Nanobody mutations against a Sphingomonadaceae antibiotic biosynthesis monooxygenase family protein

The site on this antibiotic biosynthesis monooxygenase family protein posed a problem of mixed chemistry. Its helices and strands presented mostly nonpolar side chains, including alanine and proline, interrupted by an aspartate, an arginine and histidines. A binder had to cover that surface while accommodating its charges. All structures and binding outcomes described here came from computation, and none was measured.

Target sequence: MIQELNIVHVDPKGLTEFENAFAKARELLLHCPGCLGAGLLRSIEVAGKYLVRVDWAELSDHVDRYPASAIAPQVRALLAPHIKAIDPGHFQQVAP

Starting nanobody (VHH): QVQLVESGGGLVQAGGSLRLSCVVSGSISSSSVMGWYRQAPGKQRELVAAITSRGITNYVDSVKGRFTISKDNAKKTVYLQMNSLKPEDTADYFCNLYDPYYIFEEVWGQGTQVTVSS

Co-folded model of the target and the binder:
């Protein structure tokens, strides 16, 4: 299992809209082959800073299968308008 | 600045073939995904085919077995070979490039018209 963990910065004027858009994007992502879950964390310290988590069975599910899928453009259309900056990453759990 | 220029559209009879080309000017990230989308009059733009940086392809069901997406990295060009064309394939075809790690960095071409006559 691989976790996609993206720090994203969203325009503070549109936070509720972004959170609603993520809820819709999550429903789409849960239908992707290899997607095991998704969640959204809001920063306590910084308005508009979020951690986007997507759980994948394998790295290739996110970097090869998902980008070619018909779902990817739909998720982009929901989320990309809100995002000003992103620090992307993939992580593997090595300790509980 | 990254720009996409499509070519190869035109008028063709049903059953015929066309090859669309999309030339990329500017820098392309090593993780970029390229695709072809189409939009018929009064309809929403839909994905037709996509190819990842590693060469993984996907197609909408209605074109599987008829269309082939490919790329030439040296020429910075993505192709859509369209065989056994049907009147239902009539649309504006758009090239798309995006980085799956930086999803707001998406680029579209101006489009090329494909018309399939019966």

Numbering runs sequentially along each chain rather than by an antibody scheme, and all mutations were in the nanobody. Initially, its CDR2 lay against target D64 and A68, while CDR3 stretched from target V63 and P67 past R76 to the strand residues I86, P88 and H90.

Step 1. Y101M in CDR3 left computed binding about the same as in the starting design. Methionine kept the tyrosine's packing on target P88 and H90 but lost V63, suggesting that the ring was dispensable here. The mutation was not kept.

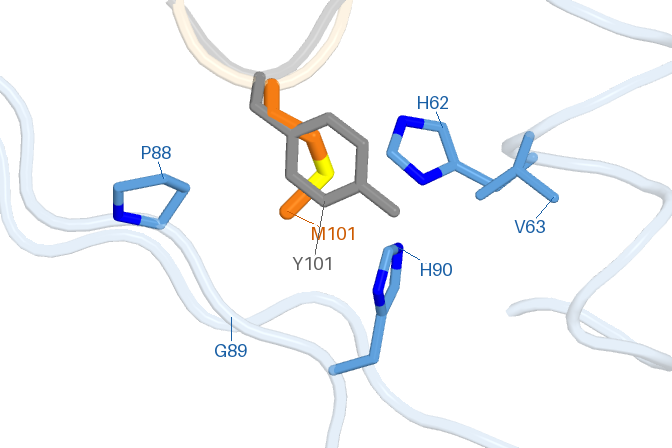
Y101M near target V63, P88 and H90, with the old side chain gray, the new one orange and target residues blue. Throughout, dashed lines are the polar contacts of just the one model drawn; the text counts only contacts that most of the models share.

Step 2. With Y102R and F104T in CDR3, computed binding barely moved, and neither was retained. R102 kept target P88 but lost I86, T104 kept I83 but lost A85 and I86, and nanobody I103 left target A80. This nonpolar packing apparently could be thinned at little cost.

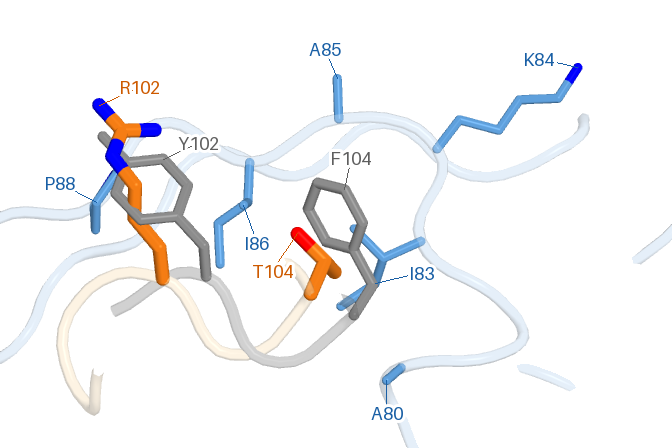
Y102R and F104T beside target I83, A85, I86 and P88.

Step 3. Computed binding went down sharply with T52D in CDR2 and F104Y, which were discarded. T52 had rested on target A68, and F104 on I83, A85 and I86. The variant could not be placed reliably, but either a new charge or a new hydroxyl may have suited those nonpolar neighbours poorly.

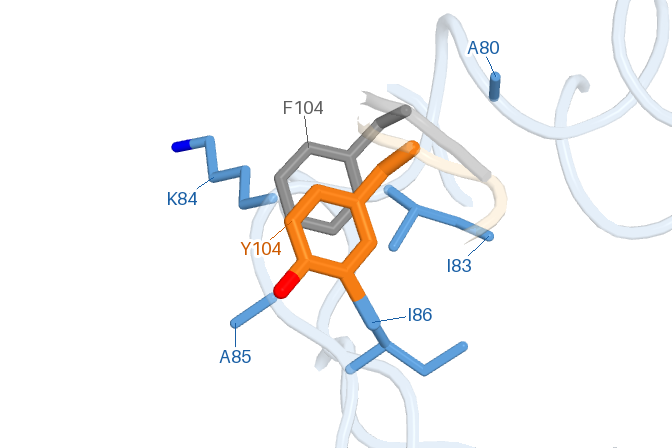
F104Y near target I83, A85 and I86.

Step 4. I56V in CDR2 and I103S lowered computed binding and were dropped. The isoleucines had packed against target D64 and against R76 and A80, respectively. Both replacements removed hydrocarbon surface, though an uncertain pose left the cause unresolved.

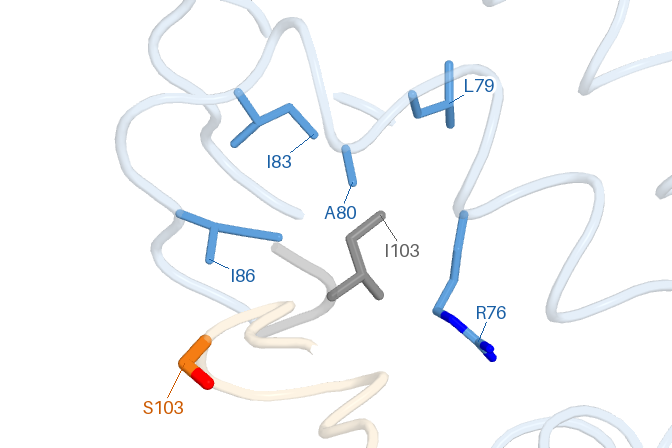
I103S, with the variant laid onto the earlier design's pose, near target R76 and A80.

Step 5. Y101E with I103W made no appreciable difference to computed binding, so the starting design stood. E101 retained target P88 but lost V63 and H90. The larger W103 kept R76 and traded A80 for L79, I83 and I86, so gains and losses may have cancelled.

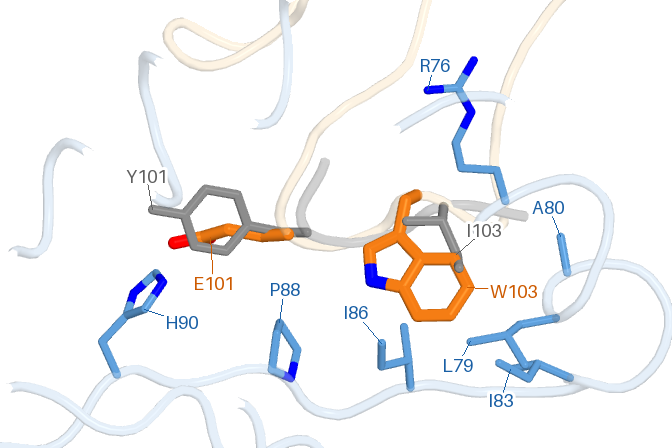
Y101E and I103W among target R76, L79, I83, I86, P88 and H90.

Step 6. On its own, I103L sent computed binding down and was set aside. Isoleucine had lain against target R76 and A80, whereas the leucine variant had no dependable pose. Because the two are isomers, shape in these surroundings was a likelier cause than hydrophobicity.

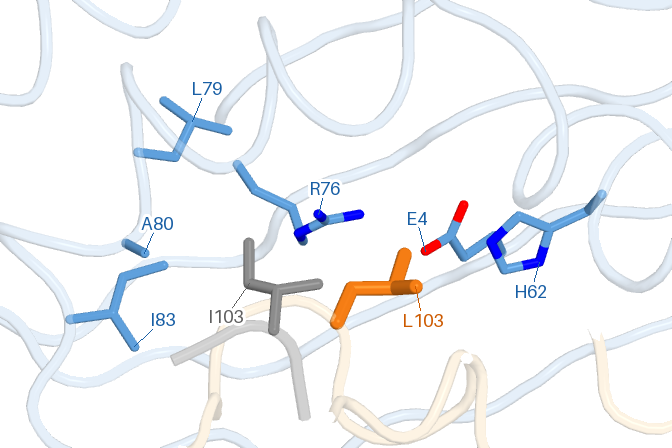
I103L near target R76, L79, A80 and I83.

Step 7. P100F in CDR3 raised computed binding, giving a new best design so far. Proline had touched target P67, and phenylalanine kept that contact while extending to V63. The broad ring probably covered more of this nonpolar patch.

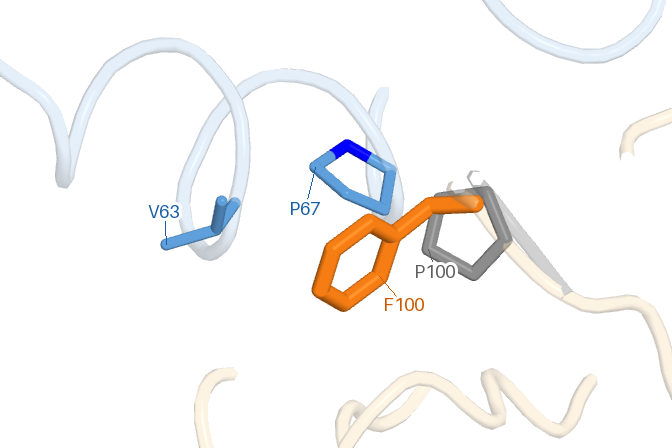
P100F beside target V63 and P67.

Step 8. Y98W and I103L, both in CDR3, took computed binding up and were carried forward. W98 gave up the tyrosine's packing and backbone hydrogen bond at target P67 to lie across A72, P73 and R76. L103 moved from R76 and A80 to I86. Elsewhere, nanobody T52 gained target P67, F100 reached H62, and Y101 hydrogen-bonded to the G89 backbone, while framework Y37 lost P73 and R76, and A50 lost A68. Since I103L had lowered computed binding in step 6, its effect may have depended on W98 or F100.

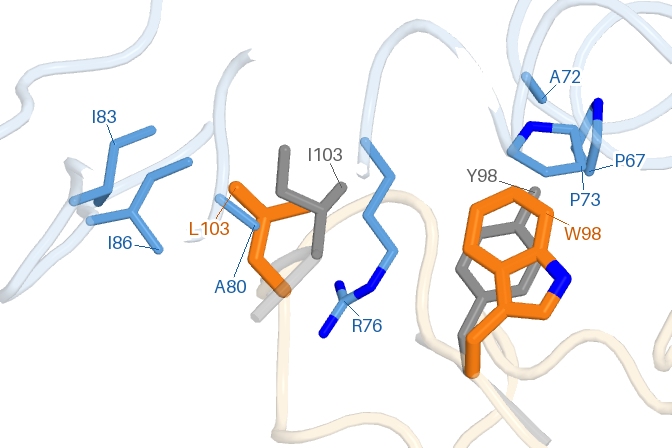
Y98W and I103L near target A72, P73, R76 and I86.

Step 9. T52N and F100D brought a large fall in computed binding relative to the step 8 design and were rejected. T52 had contacted target P67 and A68, and F100 had covered H62, V63 and P67. No trustworthy pose emerged. A carboxylate on that largely nonpolar patch was plausibly costly, although N52 may have contributed.

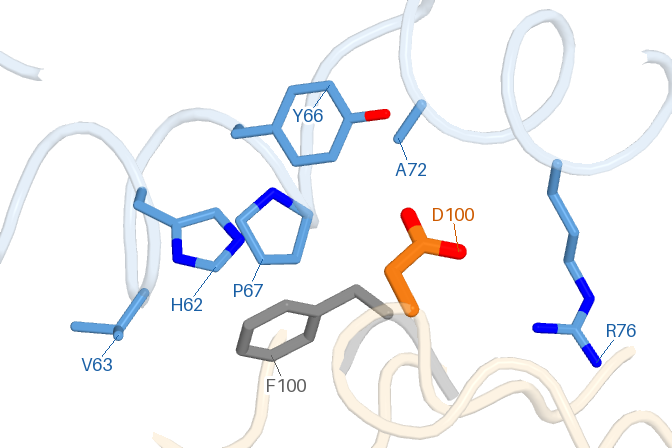
F100D near target H62, V63 and P67.

Step 10. Computed binding was essentially unchanged by F104T, which was not adopted here. By then, F104 engaged the target through a backbone hydrogen bond to R76 rather than through its ring. T104 only grazed R76, consistent with a minor role for this side chain.

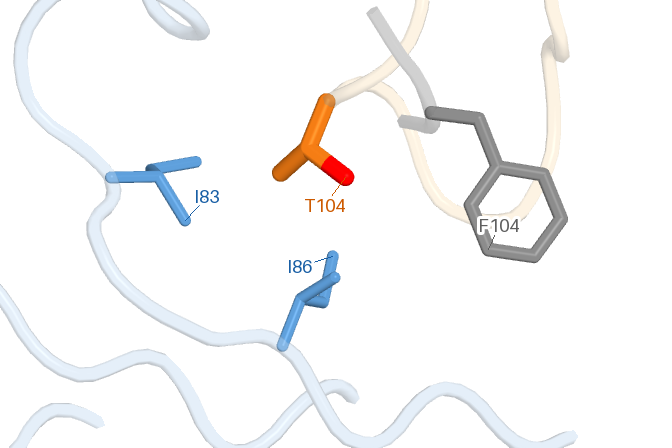
F104T near target I83 and I86.

Step 11. Reverting with F100P drove computed binding far down, so F100 stayed. The ring that had covered target H62, V63 and P67 was gone, and the pose became uncertain. This single mutation suggested that the design now depended heavily on that packing.

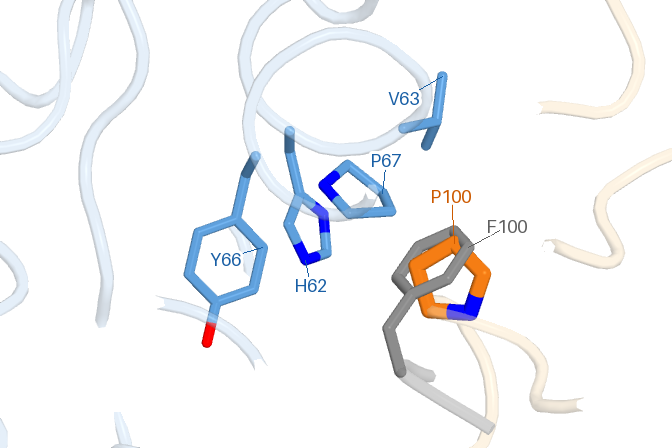
F100P near target H62, V63 and P67.

Step 12. R54Y in CDR2 and Y101R reduced computed binding greatly and were not kept. R54 had formed a salt bridge with target D64, while Y101 had contacted H62, P88, G89 and H90. Losing the charge pair was a plausible cause, but the variant had no reliable pose and R101 could also have interfered.

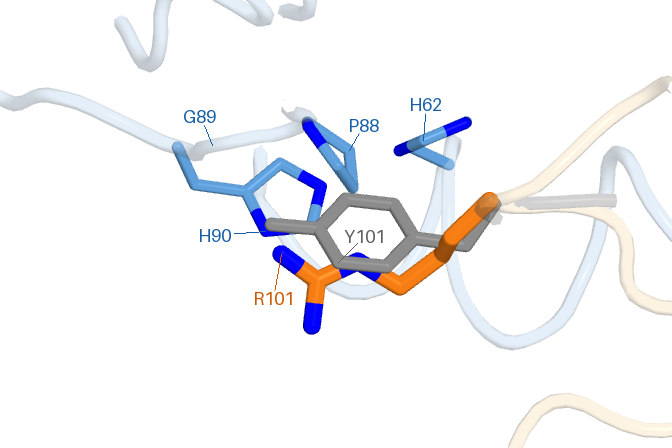
Y101R near target H62, P88, G89 and H90.

Step 13. After L103R and E105Y in CDR3, computed binding went down steeply, and both were abandoned. R103 scarcely reached target I86, where leucine had packed. Y105 made no stable contact in place of the glutamate's marginal one with target R76, and nanobody W98 lost target P73. Adding positive charge and removing negative charge near R76 may have been unfavorable.

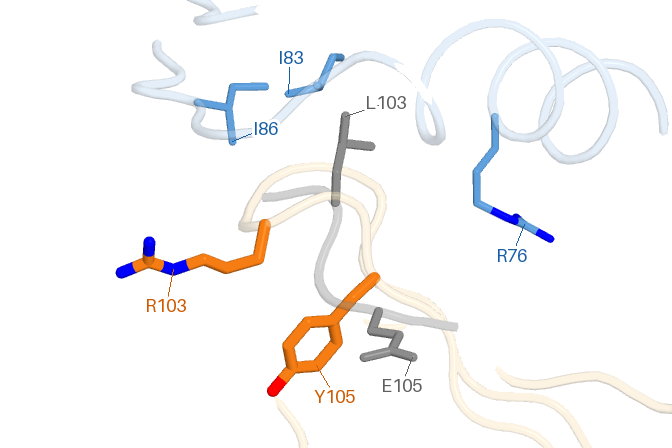
L103R and E105Y near target R76, I83 and I86.

Step 14. N58D in CDR2 together with Y101M moved computed binding up, and both entered the best design so far. D58 still packed on target A68 but lost the asparagine's hydrogen bond to its backbone. M101 kept P88 and H90 while releasing H62 and G89. Nanobody A50 and Y102 regained target A68 and I86, respectively, which may have outweighed the lost hydrogen bonds. Neither mutation was tested alone in this background.

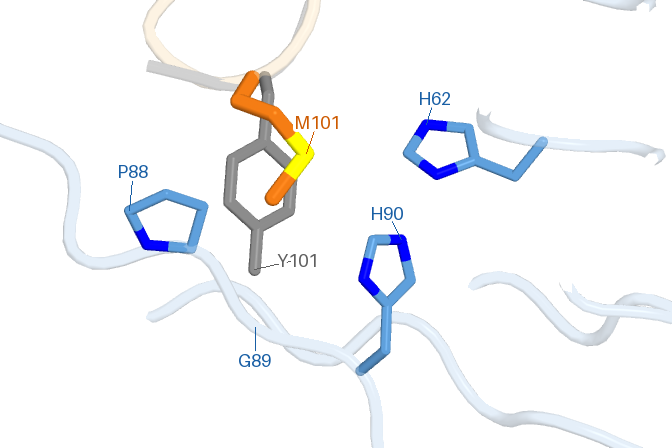
Y101M near target H62, P88, G89 and H90.

Step 15. The CDR2 pair R54H and D58H cut computed binding sharply and went no further. H54 hydrogen-bonded to target D64 in place of the salt bridge. H58 still touched target A68, but nanobody A50 no longer did. A mostly neutral histidine was probably a weak substitute for arginine, though the effects were not separated.

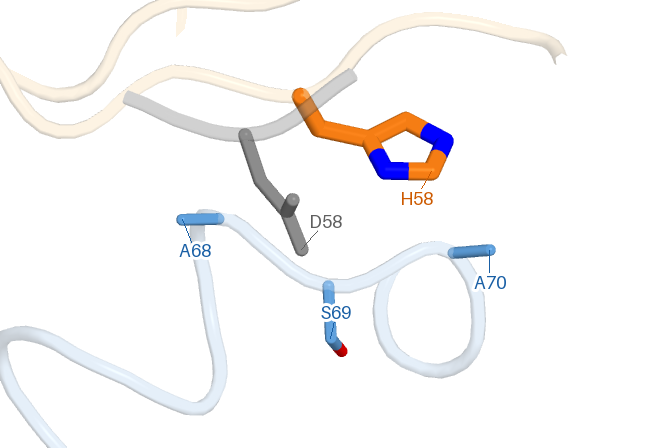
D58H beside target A68, S69 and A70.

Step 16. Computed binding went down by a wide margin with R54L and Y102F, and neither was retained. F102 preserved the tyrosine's packing on target I86 and P88, whereas L54 hardly met D64 and could not pair with its charge. The contacts therefore pointed toward the missing salt bridge.

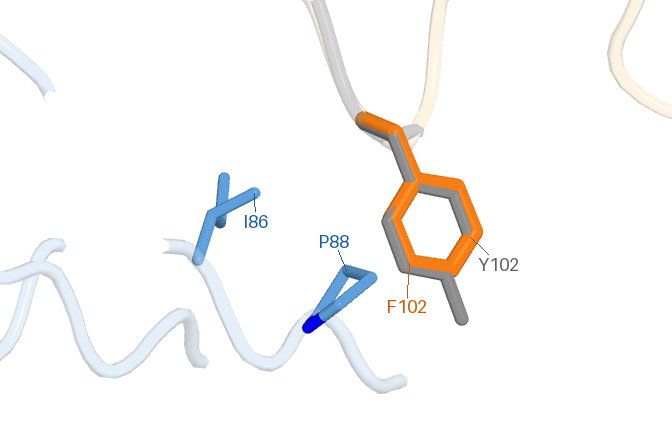
Y102F beside target I86 and P88.

Step 17. F104T, applied to the step 14 design, increased computed binding and was kept. Both residues made the same backbone hydrogen bond to target R76. The contacts did not explain the gain, or its absence in step 10.

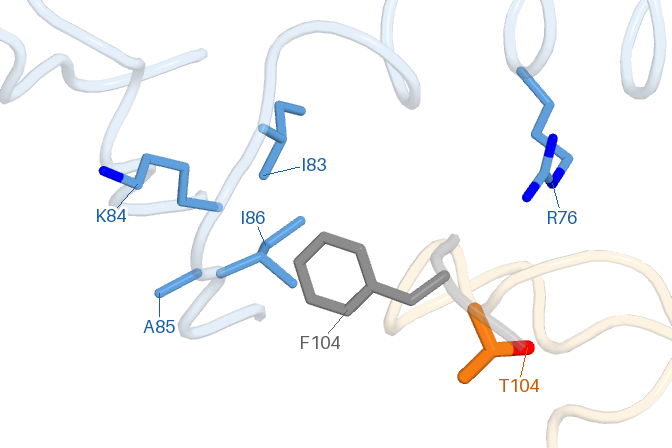
F104T near target R76, I83 and I86.

Step 18. I56T with F100Y held computed binding roughly level and was not adopted. Both kept their predecessors' packing, while T56 added a hydrogen bond to target D64 and Y100 added one to the V63 backbone. These bonds may merely have repaid the cost of stripping water from the new hydroxyls.

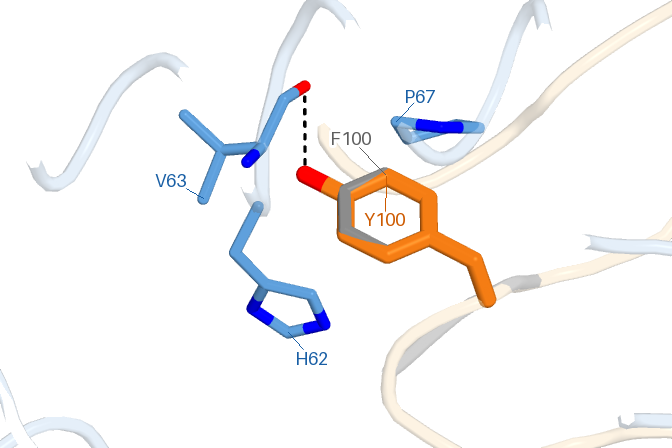
F100Y beside target H62, V63 and P67.

The step 17 design was the best overall, carrying N58D, Y98W, P100F, Y101M, I103L and F104T. Its computed binding was far above that of the start, and its interface was predicted with confidence.

Final nanobody: QVQLVESGGGLVQAGGSLRLSCVVSGSISSSSVMGWYRQAPGKQRELVAAITSRGITDYVDSVKGRFTISKDNAKKTVYLQMNSLKPEDTADYFCNLWDFMYLTEEVWGQGTQVTVSS

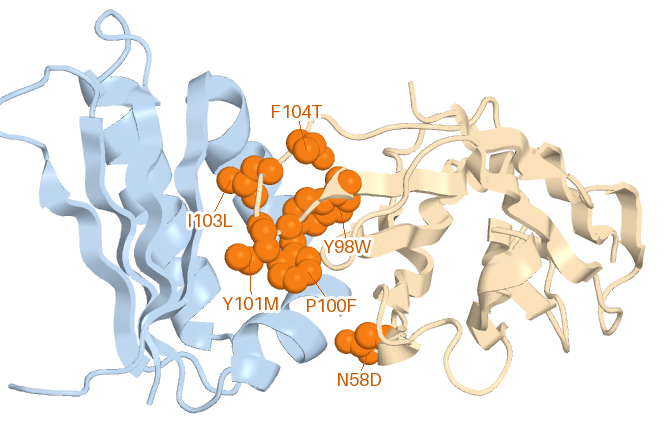
The whole final complex, with the target pale blue, the nanobody pale orange and side chains that differ from the start shown as orange spheres.

The predictions favored nonpolar coverage supported by charge pairs. The clearest preference was an aromatic ring at nanobody position 100, over target H62, V63 and P67. W98 across target A72, P73 and R76 was favored in combination with L103 on I86. Nanobody R54 paired with target D64, and E106 with target R76, although E106 was never varied. Position 101, on target P88 and H90, accepted tyrosine or methionine, and position 104 needed no ring once it bound through its backbone.

The predictions argued against proline or aspartate at 100, serine or arginine at 103, and replacing R54 or T52, the latter lying on target P67 and A68. Of these, only proline at 100 was isolated as a single mutation. Extra hydrogen bonds did not by themselves raise computed binding, and the same mutation could fare differently as the rest of the nanobody changed.